Editing a helical minibinder against a nucleotidyltransferase from Clostridia

Target, a predicted nucleotidyltransferase from Clostridia, possibly one domain of it: MKFGLKEEQLQSIVEVIREVEKIEKASIFGSRARGDYEKTSDIDIAIYAPEISSLELNLLRDKLEQLDIIYKIDVVDFFNISKQGLIDNIKEEGKVIYEKADYKLQIKDYSDQVSEN
Starting binder, a 68-residue helical minibinder: SNLTRQEAIRALKYLLRRMEPEDREEVVEEVERRGIESVAVLEEIFEKIFRMSPEYERLYEEFVASLQ

Predicted structure:
Amino acid sequence: MKFGLKEEQLQSIVEVIREVEKIEKASIFGSRARGDYEKTSDIDIAIYAPEISSLELNLLRDKLEQLDIIYKIDVVDFFNISKQGLIDNIKEEGKVIYEKADYKLQIKDYSDQVSEN
Amino acid sequence: SNLTRQEAIRALKYLLRRMEPEDREEVVEEVERRGIESVAVLEEIFEKIFRMSPEYERLYEEFVASLQ
């Protein structure tokens, strides 16, 4: 078990997140990331999606709610958080559960030279 | 009631979010022990929940009515 979740539960969450093209990364934060969760603790997820719309975010929440997971899944849009304390908590305690496989080949040096990008 | 497995899981989530914390913890322990793959198991879990409080049965009936 990771974060107090069965492997199948965690994988089902990741698969829903992966279907949303605009999500670059996702992390679990809060008590399940710290390891001080209770049996009834929520699953707190931060998504890193600078261009996600409110509609797309709501569809993501609806799909997550349909999973066979009895814990409440709370999703925050990292780049739209106004409370600095929450931002800091996510940065400090967040554990990455998904990162988009298309790294652009980890070629940040390509980003400066491509003329037709 | 002839809830599908998916509808029963939705009902269970509806109840869990509206329970007293102590009752929720007991139900979550039962769910974790038994799993939720079987409708028969879900039905037994609902019977346990209804024995905890008539309020939970009322909430269940409210949820079922909202499906129709």
């Amino acid at each position: 078990m990771k974060f107090g979740l069965k492997e199948e539960q965690l994988q089902s969450i990741v698969e829903v997140i992966r279907e949303v093209e605009k999500i670059e990364k996702a992390s679990i934060f809060g008590s399940r990331a710290r390891g001080d969760y209770e049996k009834t603790s929520d699953i707190d997820i931060a998504i890193y999606a600078p261009e996600i719309s409110s509609l797309e975010l709501n569809l993501l929440r609806d799909k997550l709610e349909q999973l066979d997971i009895i814990y409440k899944i709370d999703v925050v849009d990292f780049f739209n958080i106004s409370k600095q304390g929450l931002i800091d908590n996510i940065k400090e305690e967040g554990k990455v559960i998904y990162e988009k496989a298309d790294y652009k080949l980890q070629i940040k040096d390509y980003s400066d030279q491509v003329s037709e990008n | 009631s002839n809830l599908t497995r998916q509808e029963a899981i939705r009902a269970l989530k509806y109840l869990l979010r509206r329970m007293e914390p102590e009752d929720r913890e007991e139900v979550v322990e039962e769910v974790e022990r038994r799993g939720i793959e079987s409708v028969a198991v879900l039905e037994e879990i609902f019977e346990k929940i209804f024995r905890m409080s008539p309020e939970y049965e009322r909430l269940y009936e409210e949820f079922v009515a909202s499906l129709q």

The binder uses its first two helices to cover a stretch of the target running from Glu65 through Leu67, Asp68, Ile69 and Ile70 to Lys72, together with a nearby loop containing Glu38, Lys39 and Thr40. This surface mixes acidic residues, lysines, exposed backbone and one prominent greasy side chain, Ile70. In the starting model, binder Arg5 and Arg17 form salt bridges with target Asp68 and Glu65, and binder Lys13 hydrogen-bonds to the target backbone at 65, 67 and 69. Binder Leu16, Val28 and Val31 lie against target Ile70, while binder Glu32 pairs with target Lys39 and hydrogen-bonds to target Tyr71. All structures and binding effects described here are inferred by computation; none has been observed in an experiment.

1. The first variant carries Pro21→Arg and Glu25→Ala, both on helix 2, and it ranks better than the starting design. Position 21 has no lasting target contact before or after, and position 25 only grazes target Thr40 in both models. The one visible gain is elsewhere: binder Arg17 adds a hydrogen bond to the backbone of target Ile70. Contacts at the edited positions do not explain the improvement, and the two edits cannot be separated. Both carry forward into the new parent.

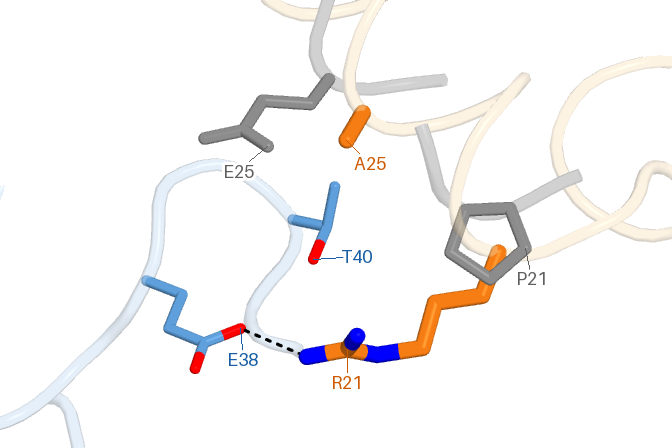
Pro21→Arg and Glu25→Ala, old side chains gray and new ones orange, with target Glu38 and Thr40 in blue. Each close-up shows one of several predicted models, with close polar atoms joined by dashes; only those that persist from model to model count as bonds in the text.

2. Next come Ile9→Ser and Leu12→Lys on helix 1, and predicted affinity decreases sharply. In the parent, Ile9 rests on target Asp68 and Leu12 lightly touches target Ile70. The variant has no reliable bound model, so its new contacts cannot be read. A likely reason is that both edits replace nonpolar side chains with polar ones along the helix facing Ile70, though the pair leaves their shares unknown. The parent stays.

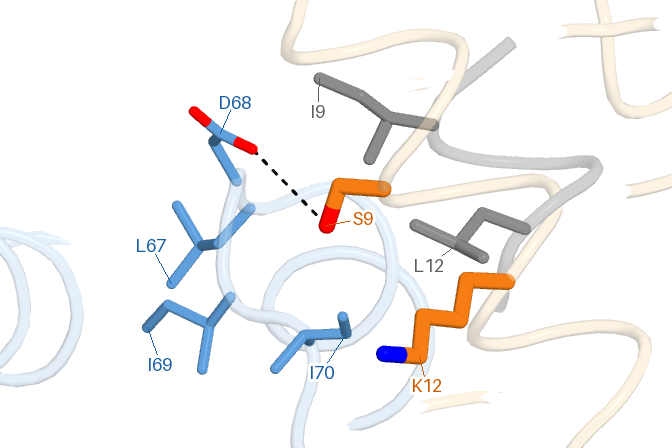
Ile9→Ser and Leu12→Lys, with target Leu67, Asp68, Ile69 and Ile70.

3. This variant combines Arg17→Glu, Val28→Ile and Ile36→Leu, and it ranks far worse than the parent. Ile28 keeps Val28's contacts with target Lys39, Thr40 and Ile70, and Leu36 still touches Asp68 while adding Ile70. The clear loss is at position 17, where Arg had paired with target Glu65, bonded to the Ile70 backbone and lain along Lys72. Glu17 instead sets negative charge beside negative charge, the probable main problem, although the edits are not tested apart. None is kept.

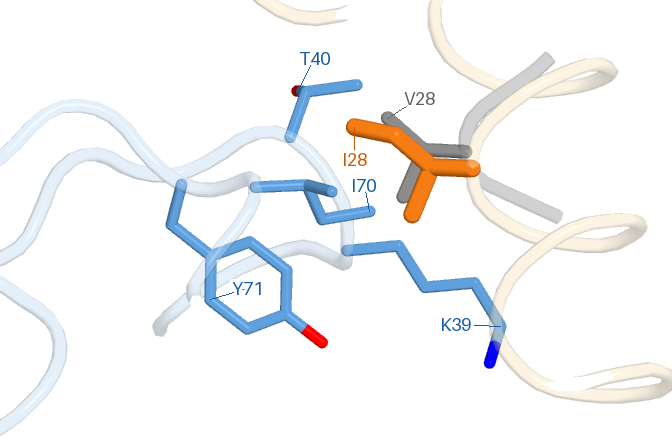
Val28→Ile, with target Lys39, Thr40, Ile70 and Tyr71.

4. Gln6→Glu is a single edit on helix 1, and its predicted effect is close to neutral. Gln6 hydrogen-bonds to target Asp68 in the starting model but has no lasting contact in the parent, and Glu6 has none either. Elsewhere, binder Glu29 loses its contact with target Lys39. A side chain that touches nothing steadily probably has little to lose, which fits the flat result. The parent keeps Gln6.

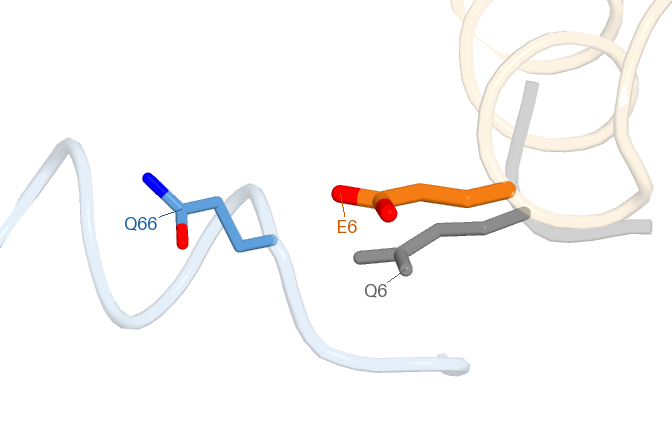
Gln6→Glu, with target Gln66.

5. Lys13→Arg, Arg24→Ile and Glu29→Arg arrive together, and the combination is computed to be strongly unfavorable. In the parent, Lys13 bonds to the target backbone at Glu65, Leu67 and Ile69, Arg24 just reaches Thr40, and Glu29 sits against Lys39. No trustworthy pose emerges for the variant. Arg29 would bring positive charge towards Lys39, a plausible source of repulsion, but the contribution of each edit remains open. The parent is unchanged.

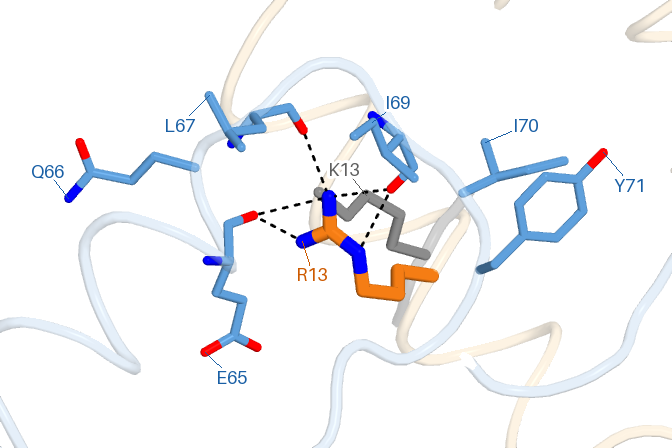
Lys13→Arg, with target Glu65, Gln66, Leu67, Ile69, Ile70 and Tyr71.

6. Arg24→Ala, made alone on helix 2, increases predicted affinity. Both the long charged side chain and its small replacement make only slight contact with target Thr40. The model even gives up two interactions elsewhere, the bond from binder Arg17 to the Ile70 backbone and the contact between binder Glu29 and target Lys39. The contacts therefore do not account for the gain; they show only that Arg24 had no strong partner to lose. Ala24 joins the parent.

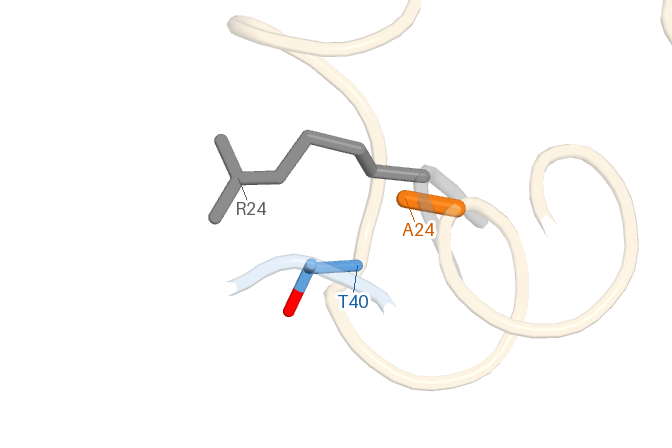
Arg24→Ala, with target Thr40.

7. With Arg5→Tyr, Leu12→Gln and Glu32→Asp, the variant ranks far worse. The parent has Arg5 in a salt bridge with target Asp68, Leu12 brushing Ile70, and Glu32 both paired with Lys39 and hydrogen-bonded to Tyr71. The variant yields no dependable pose. Losing the positive charge opposite Asp68 is a reasonable suspect, but Gln12 is also more polar and Asp32 shorter, so this trial alone cannot assign the damage. All three edits are dropped.

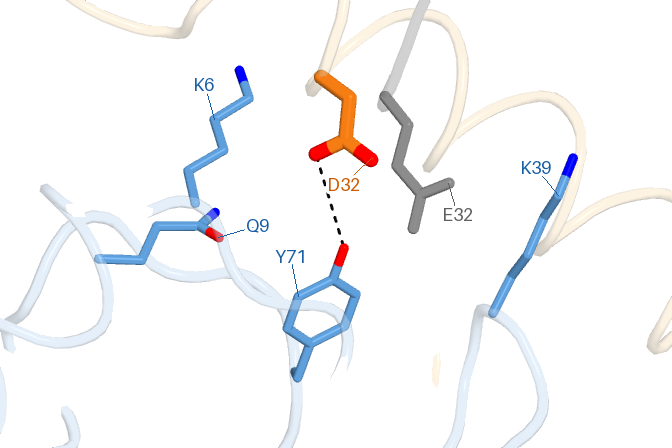
Glu32→Asp, with target Lys6, Gln9, Lys39 and Tyr71.

8. Arg17→Gln and Val28→Ala form the next pair, and the predicted effect is negative, though less severe than in the variant before it. Gln17 still lies along target Lys72 but no longer pairs with Glu65; Ala28 still touches Lys39 but no longer reaches Ile70. Binder Lys13 now pairs with Glu65, while binder Glu32 loses its salt bridge with Lys39. The likely reason is that Gln lacks Arg's charge and Ala lacks Val's bulk, with the balance between them unresolved. The parent stands.

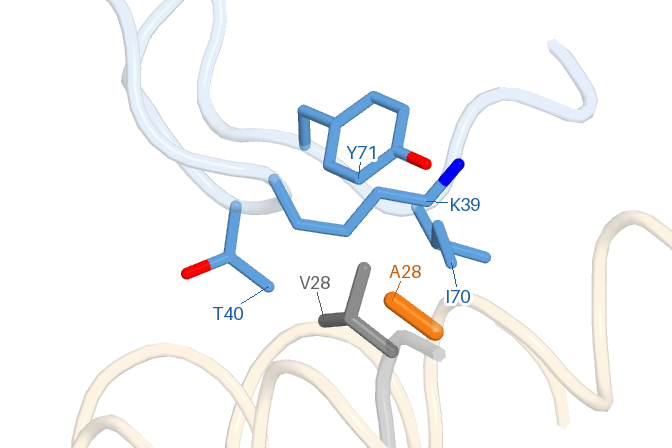
Val28→Ala, with target Lys39, Thr40, Ile70 and Tyr71.

9. Leu16→His, Val28→Arg and Val31→Gly change three side chains that all rest on target Ile70, and predicted affinity falls steeply. The variant has no reliable pose, so only the parent's contacts can be discussed. Two of the replacements are polar and the third has no side chain at all, so the set probably strips away the nonpolar cover over Ile70. Which edit matters most is unknown. None carries forward.

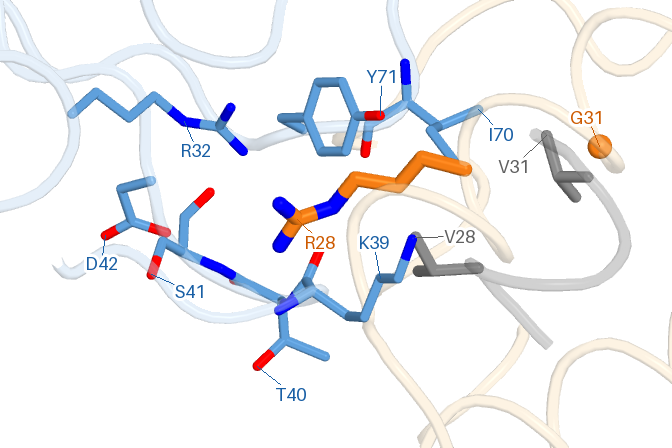
Val28→Arg and Val31→Gly, the variant laid onto the earlier design's pose, with target Arg32, Lys39, Thr40, Ser41, Asp42, Ile70 and Tyr71.

10. Leu16→Met, Arg17→Glu and Val28→His make up this variant, which is computed to be strongly unfavorable. The parent's Leu16 and Val28 lie against target Ile70, and its Arg17 pairs with Glu65 and runs along Lys72. The variant's own contacts are not trustworthy. Glu17 would again face an acidic residue, which probably hurts, but His28 and Met16 change at the same time and may contribute. The parent is retained.

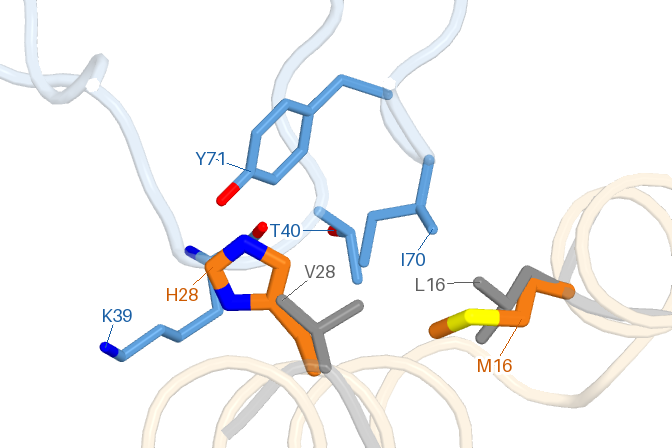
Leu16→Met and Val28→His, the variant laid onto the earlier design's pose, with target Lys39, Thr40, Ile70 and Tyr71.

11. Here Arg17→Glu is paired with Val31→Ile, and the variant ranks far below the parent. Val31 rests on target Ile70, and Ile31 is a similar, slightly larger nonpolar residue; Arg17→Glu reverses the charge opposite target Glu65. Charge repulsion is therefore the more likely cause, but without a reliable pose or a separate test, Ile31 cannot be cleared. Neither edit is kept.

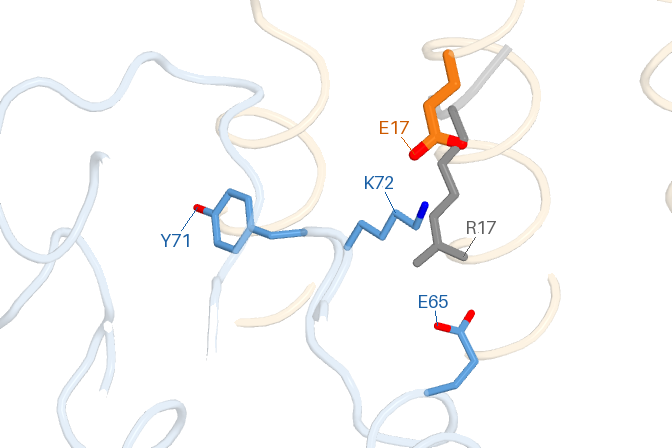
Arg17→Glu, the variant laid onto the earlier design's pose, with target Glu65, Tyr71 and Lys72.

12. Glu7→Gln, Leu16→Val and Pro54→Glu are spread over helices 1 and 4, and together they rank better than the parent. Positions 7 and 54 have no lasting target contact in either model. Val16 keeps Leu16's nonpolar contact with target Ile70. Around it, binder Leu12 now rests firmly on Ile70, Val28 moves from Lys39 to Tyr71, and Glu29 takes over from Glu32 as the salt-bridge partner of Lys39. The smaller Val16 may permit this closer fit, but no single edit can be credited. All three enter the parent.

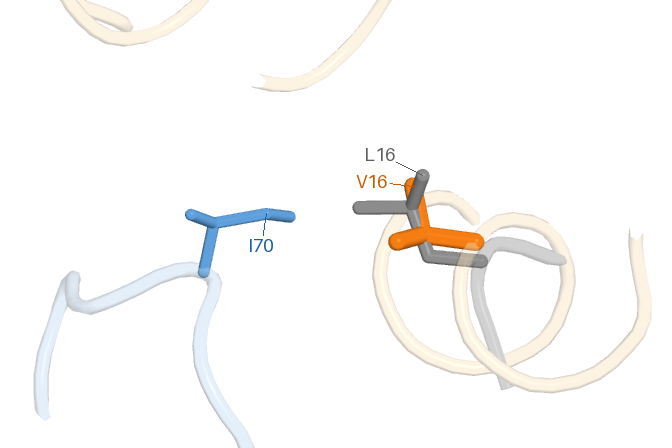
Leu16→Val, with target Ile70.

13. Arg5→Phe is tested alone, and its predicted effect is strongly negative. Arg5 forms a salt bridge with target Asp68 in the parent, while the variant gives no dependable pose. Phe has neither charge nor hydrogen-bonding ability in its side chain, so it probably leaves Asp68 without a partner. Arg5 remains.

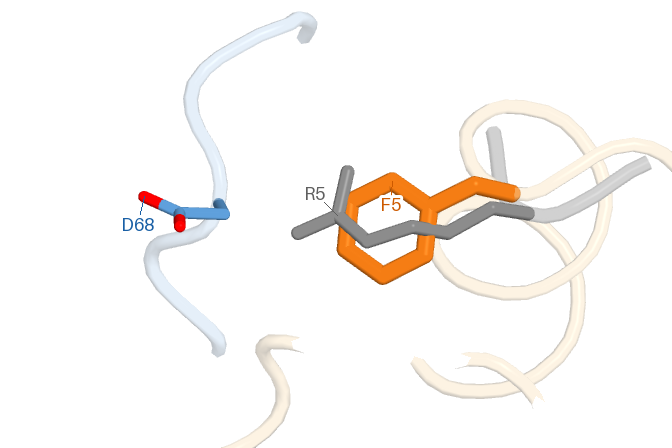
Arg5→Phe, with target Asp68.

14. Leu12→Met and Lys13→Phe alter neighbors on helix 1, and predicted affinity drops by a large margin. Leu12 rests on target Ile70, and Lys13 bonds to the backbone of Glu65, Leu67 and Ile69. No reliable variant pose is available. Met stays nonpolar, whereas Phe cannot make Lys13's hydrogen bonds, so position 13 is the likelier culprit, without proof. The parent is unchanged.

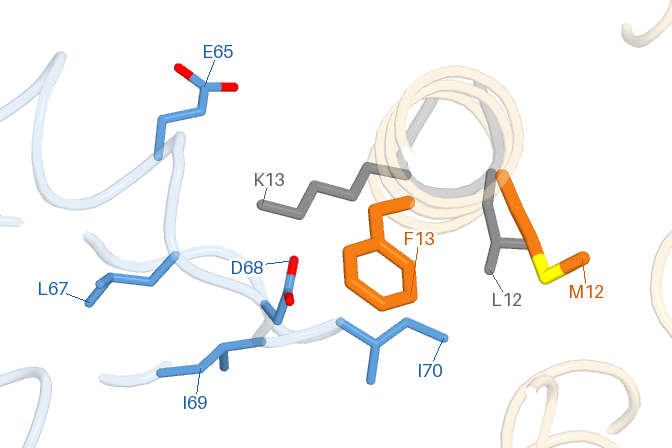
Leu12→Met and Lys13→Phe, with target Glu65, Leu67, Asp68, Ile69 and Ile70.

15. Arg5→Tyr, now on its own, also ranks far worse. This time the contacts are readable: Tyr5 hydrogen-bonds to target Asp68 and lies against it, and binder Ile9 and Glu29 gain contacts with Asp68 and Lys39. However, binder Glu32 loses its salt bridge with Lys6, its hydrogen bond to Gln9 and its contact with Tyr71. Tyr can touch Asp68 but cannot offer a positive charge, which probably explains much of the loss. Arg5 is kept.

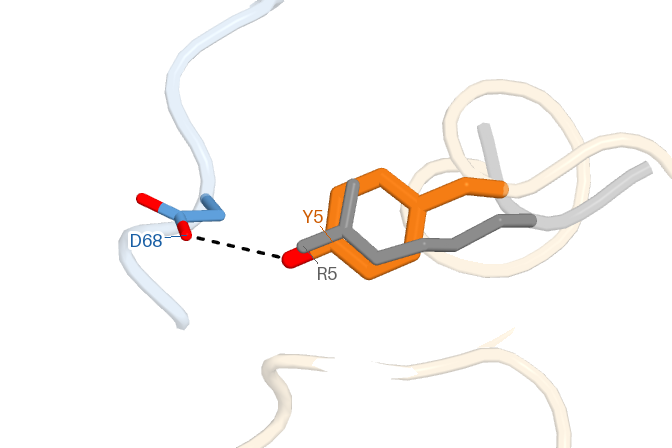
Arg5→Tyr, with target Asp68.

16. Gln6→Phe, Leu12→Phe and Lys13→Glu are combined on helix 1, and the result is computed to be strongly unfavorable. Gln6 has no lasting contact to lose, but Leu12 covers target Ile70 and Lys13 holds the target backbone. The variant's pose is unreliable. Glu13 would place negative charge near target Glu65, a probable penalty, while the two bulky Phe residues may add their own. The parent survives intact.

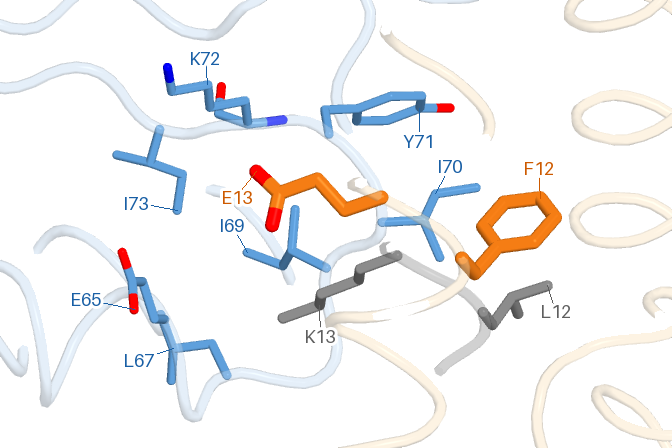
Leu12→Phe and Lys13→Glu, with target Glu65, Leu67, Ile69, Ile70, Tyr71, Lys72 and Ile73.

17. Ile9→Tyr is a single edit, and predicted affinity is essentially unchanged. Ile9 only grazes target Asp68, whereas Tyr9 hydrogen-bonds to the backbone of Asp68, Ile69 and Ile70 and lies against the first two. In exchange, binder Val31 loses its contact with Ile70 and Glu32 its hydrogen bond to Tyr71. Gains and losses plausibly offset each other. Ile9 stays.

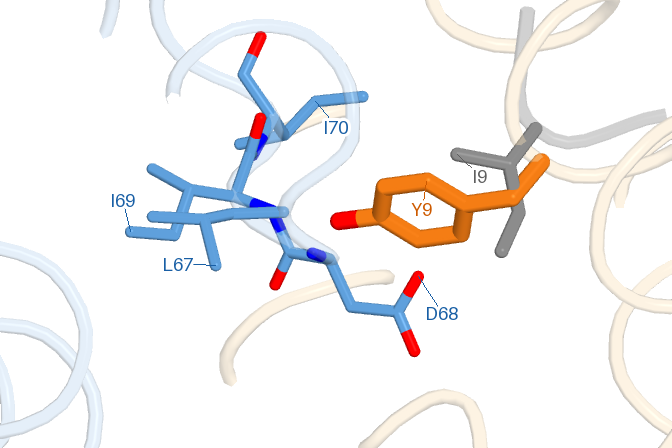
Ile9→Tyr, with target Leu67, Asp68, Ile69 and Ile70.

The best design is therefore the parent from variant 12, which carries Arg21, Ala24, Ala25, Gln7, Val16 and Glu54 and ranks far better than the starting design by prediction.

Final binder: SNLTRQQAIRALKYLVRRMEREDAAEVVEEVERRGIESVAVLEEIFEKIFRMSEEYERLYEEFVASLQ

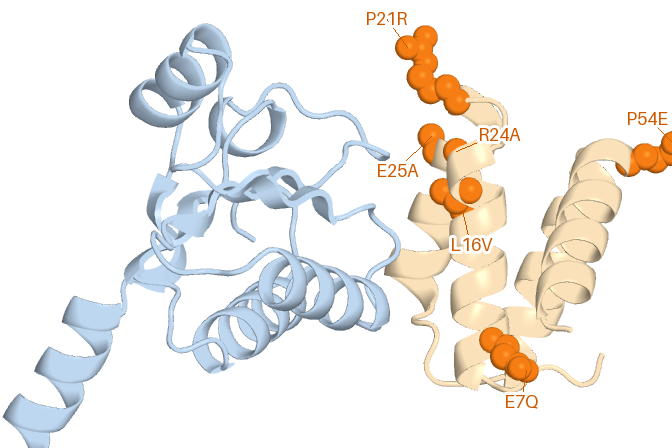
The whole final complex, with the target pale blue, the binder pale orange and the side chains that differ from the start shown as orange spheres.

What the predictions favor at this site is a small greasy center ringed by well-placed charges. The firmest lesson is at binder position 5: opposite target Asp68 they favor Arg, since Phe and Tyr each fail alone, even when Tyr keeps a hydrogen bond. At position 17 they favor Arg facing Glu65 and lying along Lys72; Glu does badly in three combinations and Gln in one, though never alone. At position 13 they favor Lys, whose side chain bonds to exposed target backbone. Arg, Phe and Glu all appear there only in losing combinations, so even a swap that keeps the charge is unproven.

Over target Ile70, the predictions favor compact nonpolar side chains: Leu12, Val16, Val28 and Val31. Polar replacements, or ones too small to reach, are best avoided, but these too were tested only in groups. Acidic residues at 29 and 32 suit target Lys39 and Lys6, and Glu32 also reaches Gln9 and Tyr71. Position 9 accepts Ile or Tyr about equally, and position 6 tolerates Glu. Position 24 favors Ala over Arg for reasons the contacts do not reveal, a reminder that edits with little contact can still shift a prediction.